The target is the DNA polymerase III subunit delta from Pseudomonas: MNQHDQAAGLRQWAQQRVAQPTLMLFGSAKEAALAEQTLERWHRQGQRWVGDPACWQVRAVDNYRSDLPERWGVWIDSDLDAFRRTFTTLRRLREQGGPVQVLALHAGFAQQGLLNNLREAVQRYLGVRLLLITETHT

The starting antibody Fv, numbered sequentially along each chain, is: VH: QVELVQSGAEVKKPGESLKISCKGSGYTFTRGWIGWVRQAPGKGLEWMGEIYPGNSNTEYSPSFQGQVTISADKSISTAYLQWSSLKASDTAMYYCARRKRIGFEYDYWGQGTLVTVSS VL: DIALTQPASVSGSPGQSITISCTGTSSDIGELELVSWYQQHPGKAPKLMIYEVSKRPSGVSNRFSGSKSGNTASLTISGLQAEDEADYYCSSIDLTKAMLVFGGGTKLTVL

This is the structural model for those sequences.
């Protein structure tokens, strides 16, 4: 019964992969390239769940479909208007029947308090668990 | 039919404690948020906070953090707003209101509880 | 801090259309798809009239409509009637504090 541990989500995710993992990005192709750079940064910082960053396929889409891969992320720009845009994006994903657990990707900017508030708002108002990766430096 | 019924009006003195209630019916109480809204006499609506009775998750407006306690007893479908020591400035109408687990609007409101605090 | 600004009062004659504005700073009205409007008659609880900018709950007259432009949301009441005389509040979410906010309220007088 190891399904209860705090790393269960990431461990289950990794256990399902014998092939190239796919990150579905609710966003643009430009944001997909930024997400690839973010995975490389997290790998260098010791995030073991990333594994080899080159093995990830990042696919950008504008709409959810139930036949798409199960790992979803959203790119968060660093301006305050970006929080509004990100909230709206996640609301649309949920209205389309999308997942309730979404990885947050960003350039590593210093406004961690605001990212935590966004996570709280999306959980409380949308029922979405926004996964924030804690970084040791900006 | 969703209904929120609040406890009756209260007349209190400064320093006294008070706990007012809001009983929900006509929906699954543990699957909706209950918010509390203050309205001082002749003034506007002020959001105080809310609770999700299903897991007791509670949020307070910074203006009310530490001033009141929001709680719920899901076994009797009732939410509470509580003061340990009332002030004259707590004189107001207090509303409870419901929103769905996913949603942003308070679609059903209680009738209000008038709290009067005077010496 | 973030505030939702409404005019203190508006007035109109029966049969006219009136508009009540709700203007915020960039973040609270900027998530404008979440603006709600409440009507409150004296001594009564608020009643939800509009949610998500322009949606009407069941039982709310189609004389009530909502819209937004920039950082301003608007409630429009067409075919004004005496019973529309009430206080009106907008609300939205302050994403920077993860909390709900009300506007200051607008008293509508029907002349």
């Amino acid at each position: 019964m190891n399904q209860h541990d705090q790393a269960a989500g990431l461990r289950q995710w990794a256990q399902q992969r014998v092939a190239q993992p796919t990150l579905m990005l609710f966003g643009s192709a430009k944001e997909a390239a930024l997400a690839e750079q973010t995975l490389e940064r997290w790998h260098r910082q010791g995030q073991r769940w990333v594994g080899d960053p080159a093995c990830w396929q990042v696919r950008a889409v504008d709409n959810y479909r139930s036949d798409l891969p199960e790992r979803w992320g959203v790119w968060i720009d660093s301006d305050l208007d970006a929080f509004r845009r990100t909230f709206t994006t996640l609301r649309r994903l949920r209205e389309q029947g999308g997942p309730v657990q979404v990885l947050a990707l960003h350039a590593g900017f210093a406004q961690q308090g605001l990212l935590n508030n966004l996570r709280e708002a999306v959980q409380r108002y949308l029922g979405v668990r926004l996964l924030l990766i804690t970084e040791t430096h900006t | 039919q969703v209904e929120l019924v609040q406890s009756g009006a209260e007349v209190k003195k400064p320093g006294e404690s008070l706990k007012i209630s809001c009983k929900g019916s006509g929906y699954t109480f543990t699957r909706g948020w209950i918010g509390w809204v203050r309205q001082a006499p002749g003034k506007g609506l002020e959001w105080m906070g809310e609770i999700y009775p299903g897991n007791s998750n509670t949020e307070y407006s910074p203006s009310f953090q530490g001033q009141v306690t929001i709680s719920a007893d899901k076994s009797i479908s009732t939410a509470y707003l509580q003061w340990s020591s009332l002030k004259a400035s707590d004189t107001a109408m207090y509303y409870c209101a419901r929103r769905k687990r996913i949603g942003f609007e308070y679609d059903y409101w209680g009738q209000g509880t008038l709290v009067t605090v005077s010496s | 801090d973030i505030a939702l600004t409404q005019p203190a009062s508006v007035s109109g004659s029966p049969g006219q259309s009136i508009t009540i504005s709700c203007t915020g700073t960039s973040s609270d009205i900027g998530e404008l798809e979440l603006v709600s409007w409440y009507q409150q008659h004296p001594g009564k609880a608020p009643k939800l009239m509009i949610y998500e900018v322009s949606k009407r709950p069941s039982g709310v007259s189609n004389r009530f409509s909502g819209s937004k432009s920039g950082n301003t949301a608007s409630l429009t009441i067409s075919g004004l009637q005496a019973e529309d005389e009430a206080d009106y509040y907008c609300s939205s979410i302050d994403l920077t504090k993860a909390m709900l906010v009300f506007g200051g309220g607008t008293k509508l007088t029907v002349l």

All structures and binding effects here are computed, not measured.

## Mutant 1

Heavy Glu50 in CDR-H2 forms a salt bridge with target Arg124, and light Leu100 in CDR-L3 grazes target Tyr125. What follows from swapping Glu50 to Tyr and Leu100 to Ile?

Computed binding goes down sharply, and no reliable pose emerges. Losing the salt bridge is a plausible cause, though neither swap is tested alone.

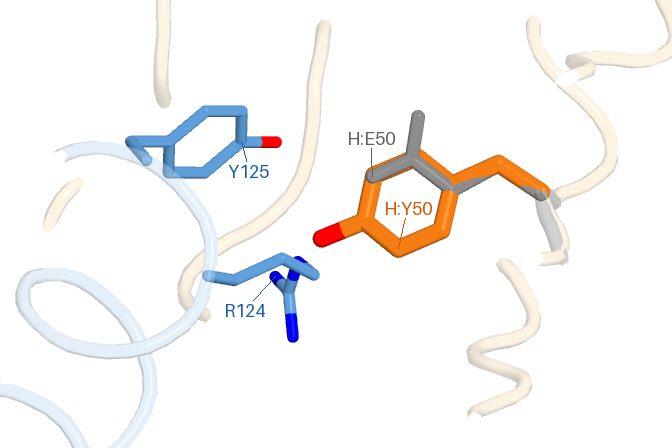
Heavy Glu50 to Tyr is overlaid on the earlier pose, with the old side chain gray, the new one orange, and target Arg124 and Tyr125 blue. Throughout, dashed lines are the polar contacts of just the one model drawn; the text goes by what most predictions agree on, which may be fewer bonds.

## Mutant 2

Heavy Ile102 in CDR-H3 rests against target Leu126, while light Ser26 in CDR-L1 brushes target Arg84. How do Ile102 to Asp and Ser26 to Asn fare?

The mutant underperforms the start in silico and cannot be placed with confidence. A charged aspartate probably makes a poor neighbor for leucine, but the light swap may contribute.

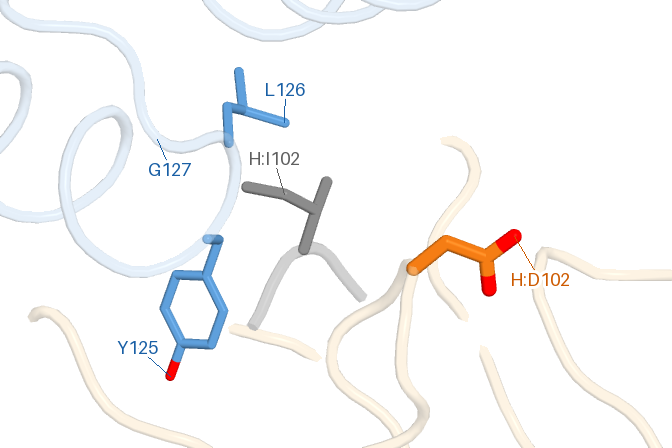
Heavy Ile102 to Asp is overlaid on the earlier pose near target Tyr125, Leu126 and Gly127.

## Mutant 3

Heavy Glu59 in CDR-H2 makes a salt bridge with target Arg124 but lies near target Glu120. What does Glu59 to Arg do?

The predicted effect is positive, making this the best design so far. Arg59 still lies against Arg124, which gains a hydrogen bond from heavy Asn57 and loses one from the light Ala98 backbone. Relief of repulsion with Glu120 likely outweighs the lost salt bridge.

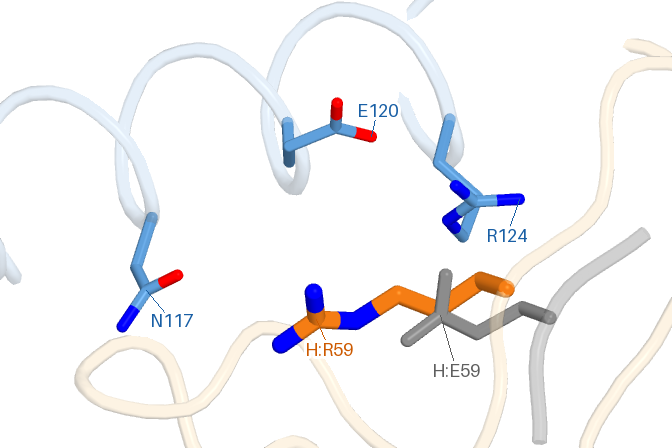
Heavy Glu59 to Arg appears with target Asn117, Glu120 and Arg124.

## Mutant 4

Light Ile93 in CDR-L3 sits against target Tyr125. How does Ile93 to Phe compare?

It is computed to be strongly unfavorable, with no dependable pose. The rigid ring may be too bulky for the space isoleucine fills.

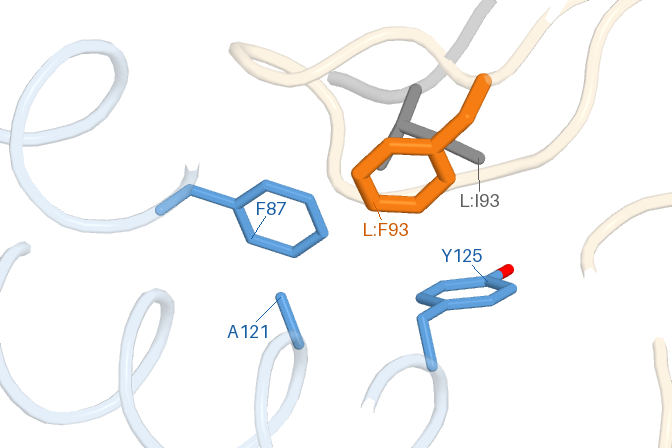
Light Ile93 to Phe is shown with target Phe87, Ala121 and Tyr125.

## Mutant 5

Light Asp28 in CDR-L1 pairs its charge with target Arg84. What comes of Asp28 to Leu?

Computed binding is about level, and the swap is not kept. Leucine makes no lasting target contact, suggesting that this salt bridge adds little.

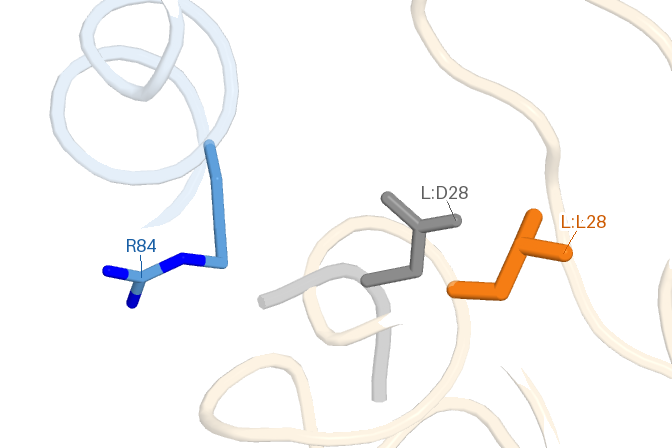
Light Asp28 to Leu is drawn beside target Arg84.

## Mutant 6

Light Leu32 in CDR-L1 touches target Arg84, and its backbone hydrogen-bonds to target Arg91. Light Leu95 in CDR-L3 lies against target Arg84 and Phe87. What about Leu32 to Ile with Leu95 to Gly?

The pair is expected to hurt badly and leaves the pose uncertain. Glycine removes a hydrophobic side chain, while isoleucine branches nearer the backbone; either could unsettle the fit.

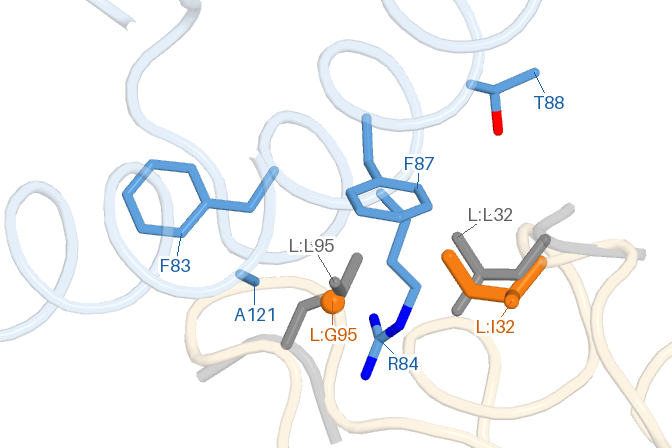
Light Leu95 to Gly and Leu32 to Ile are overlaid on the earlier pose near target Arg84 and Phe87.

## Mutant 7

In the best design so far, heavy Glu50 only skims target Arg124 and Tyr125. What is the effect of Glu50 to Gln?

Computed binding drops steeply, without a trustworthy pose. Glutamine has a similar size but no charge, so an acid near Arg124 appears important. That would also fit the tyrosine mutant.

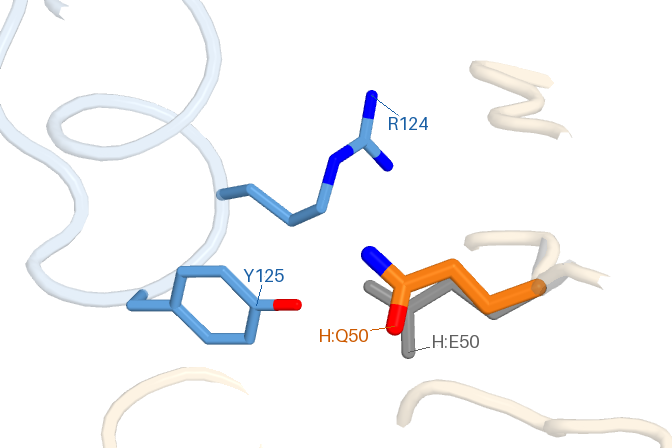
Heavy Glu50 to Gln is overlaid on the earlier pose beside target Arg124 and Tyr125.

## Mutant 8

Heavy Trp33 in CDR-H1 leans on target Arg124. Light Glu31 in CDR-L1 sits near the target's Asp81, touches its Arg84 and bonds through the backbone to its Thr88. How do Trp33 to Phe and Glu31 to Tyr perform?

The predicted effect is neutral, and neither is retained. Phe33 scarcely reaches Arg124, while Tyr31 meets target Arg84 and Phe87 and hydrogen-bonds to Thr88. Heavy Phe104 and light Leu32 lose contacts, so gains and losses may cancel.

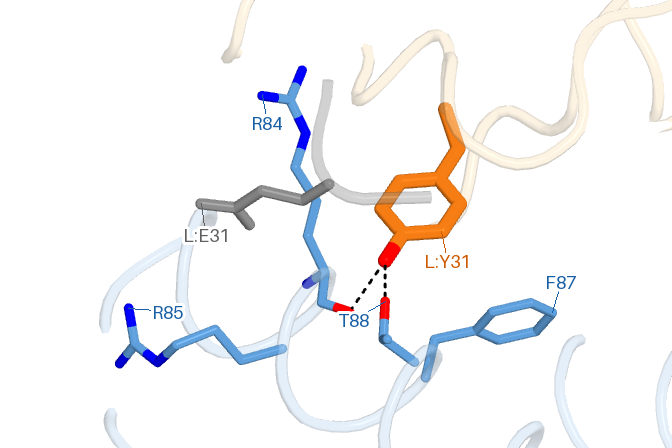
Light Glu31 to Tyr appears near target Arg84, Phe87 and Thr88, with the old binder overlaid on the new pose.

## Mutant 9

Heavy Asn57 in CDR-H2 hydrogen-bonds to target Arg124. Heavy Arg99 in CDR-H3 bonds to that residue's backbone and touches target Tyr125. Where do Asn57 to Glu and Arg99 to Tyr lead?

This mutant underperforms by a wide margin in silico, and its placement is unresolved. Either swap could disrupt the hydrogen bonds around Arg124.

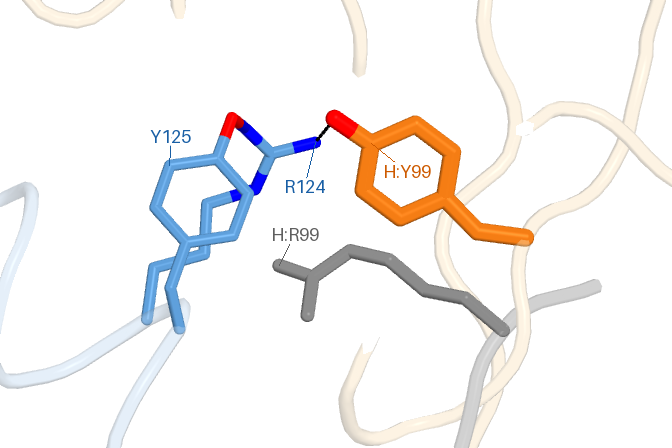
Heavy Arg99 to Tyr is shown with target Arg124 and Tyr125.

## Mutant 10

Heavy Gly103 in CDR-H3 bonds backbone to backbone with target Tyr125, and the backbone of light Glu33 in CDR-L1 bonds to target Arg91. What happens with Gly103 to Ala and Glu33 to Arg?

The predicted effect is strongly negative, with no convincing pose. An added methyl might strain the heavy loop, or the new arginine might repel Arg91.

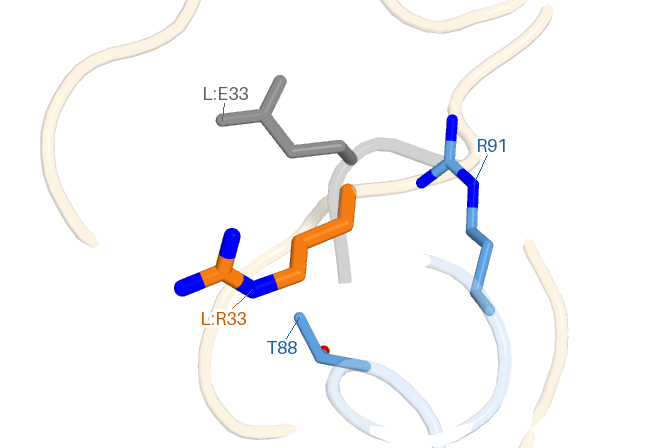
Light Glu33 to Arg is overlaid on the earlier pose near target Thr88 and Arg91.

## Mutant 11

Heavy Trp33 contacts target Arg124, whereas light Gly30 in CDR-L1 has no consistent partner. What do Trp33 to Tyr and Gly30 to Lys bring?

Computed binding goes up, and both carry forward. Tyr33 stays against Arg124, and Lys30 reaches target Asp81. Other contacts shift, with heavy Phe104 leaving target Arg91 and Leu126. Lysine beside an acid may help, but the credit cannot be divided.

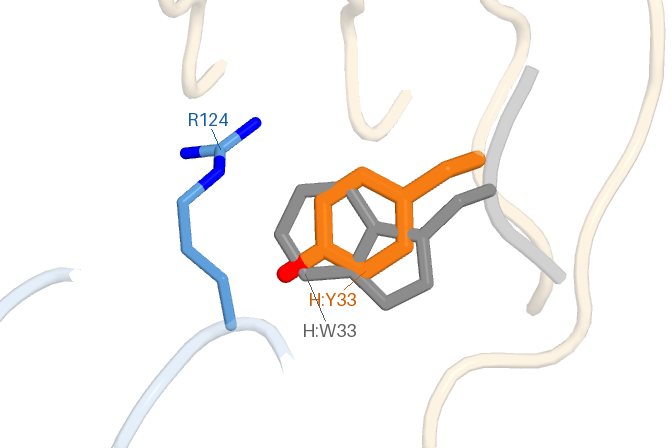
Heavy Trp33 to Tyr is drawn beside target Arg124.

## Mutant 12

Heavy Phe104 in CDR-H3 now rests on target Tyr125, which light Met99 in CDR-L3 only grazes. How do Phe104 to Ala and Met99 to Ser turn out?

Together they outperform the best design so far in silico and are kept. Both positions meet Tyr125 as before. Light Glu33 and Ile93 gain contact with target Phe87, though light contacts with target Arg84 and Arg91 thin out. Smaller side chains may let the loops settle closer to Phe87.

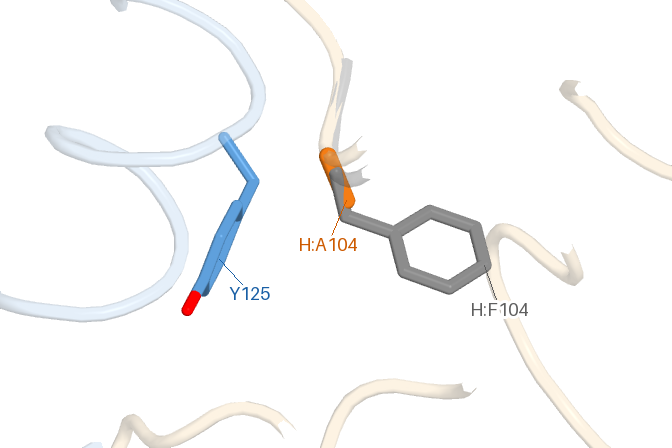
Heavy Phe104 to Ala appears with target Tyr125.

## Mutant 13

Heavy Ala104 touches target Tyr125. What results from Ala104 to Ser?

Computed binding hardly moves, so alanine stays. Serine keeps the contact, suggesting that either small residue fits.

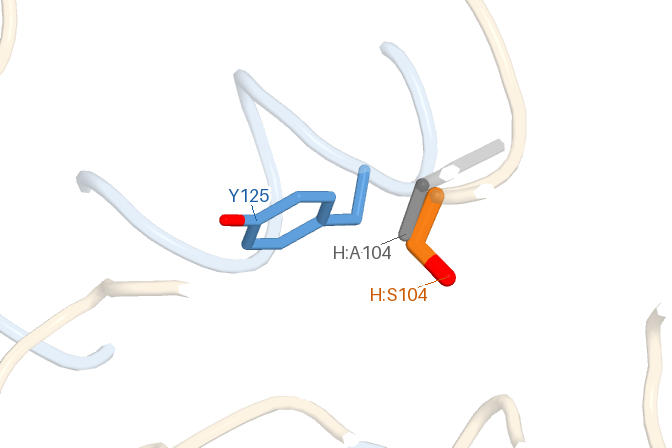
Heavy Ala104 to Ser is shown beside target Tyr125.

## Mutant 14

Heavy Arg59 hydrogen-bonds to target Asn117 and lies along target Glu120 and Arg124. Light Ala98 in CDR-L3 nestles against target Asn117, Glu120 and Ala121. What about Arg59 to Glu with Ala98 to Gly?

The pair is computed to be unfavorable and is dropped. Glu59 regains its salt bridge to Arg124, but heavy Glu50 stops packing there, and Gly98 merely brushes target Tyr125. Both positions lose Asn117 and Glu120, a likely cost consistent with the earlier preference for Arg59.

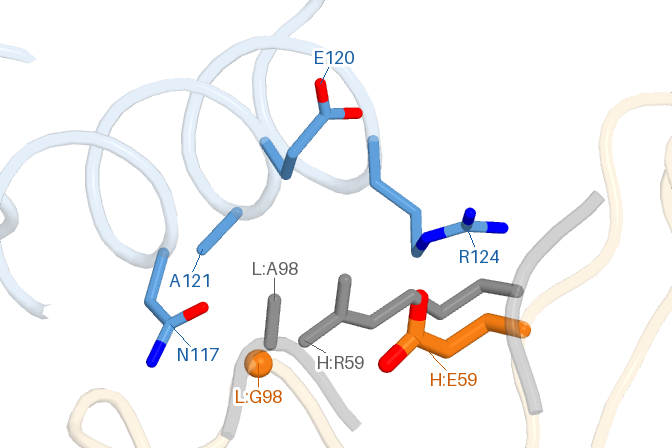
Light Ala98 to Gly and heavy Arg59 to Glu appear with target Asn117, Glu120, Ala121 and Arg124.

## What the predictions favor

Mutant 12 is the overall best, far outperforming the start in silico with a confidently modelled interface. It carries heavy Trp33 to Tyr, Glu59 to Arg and Phe104 to Ala, plus light Gly30 to Lys and Met99 to Ser.

Its sequence is: VH: QVELVQSGAEVKKPGESLKISCKGSGYTFTRGYIGWVRQAPGKGLEWMGEIYPGNSNTRYSPSFQGQVTISADKSISTAYLQWSSLKASDTAMYYCARRKRIGAEYDYWGQGTLVTVSS VL: DIALTQPASVSGSPGQSITISCTGTSSDIKELELVSWYQQHPGKAPKLMIYEVSKRPSGVSNRFSGSKSGNTASLTISGLQAEDEADYYCSSIDLTKASLVFGGGTKLTVL

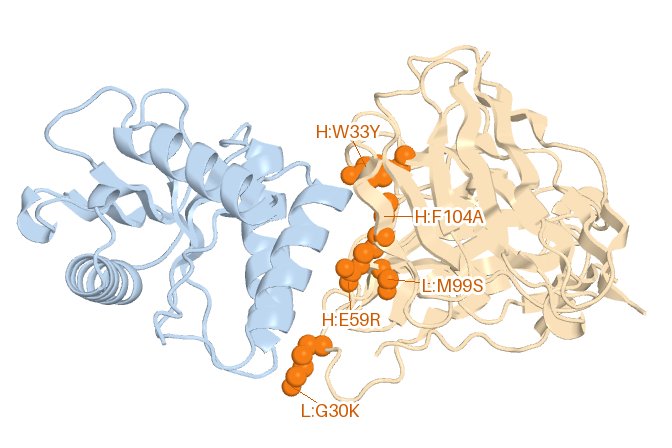
The final complex shows the target pale blue, the binder pale orange, and side chains that differ from the start as orange spheres.

Around target Arg124, the predictions favor an acid at heavy 50, an aromatic ring at heavy 33, and hydrogen bonds from heavy Asn57 and Arg99. Near target Glu120, heavy 59 does better as arginine than glutamate.

Target Tyr125 and Leu126 appear to suit hydrophobic heavy Ile102, the backbone of heavy Gly103 and a small residue at heavy 104. Aliphatic light Leu34, Ile93 and Leu95 cover target Phe87, while light Ala98 fits against target Ala121. Light Lys30, Glu31 and Glu33 offer opposite charges to target Asp81, Arg84 and Arg91, respectively.

The clearest changes to avoid are neutralizing heavy Glu50 and placing phenylalanine at light 93. Paired swaps argue less firmly against an acid at heavy 102, arginine at light 33, and glycine at light 95 or 98.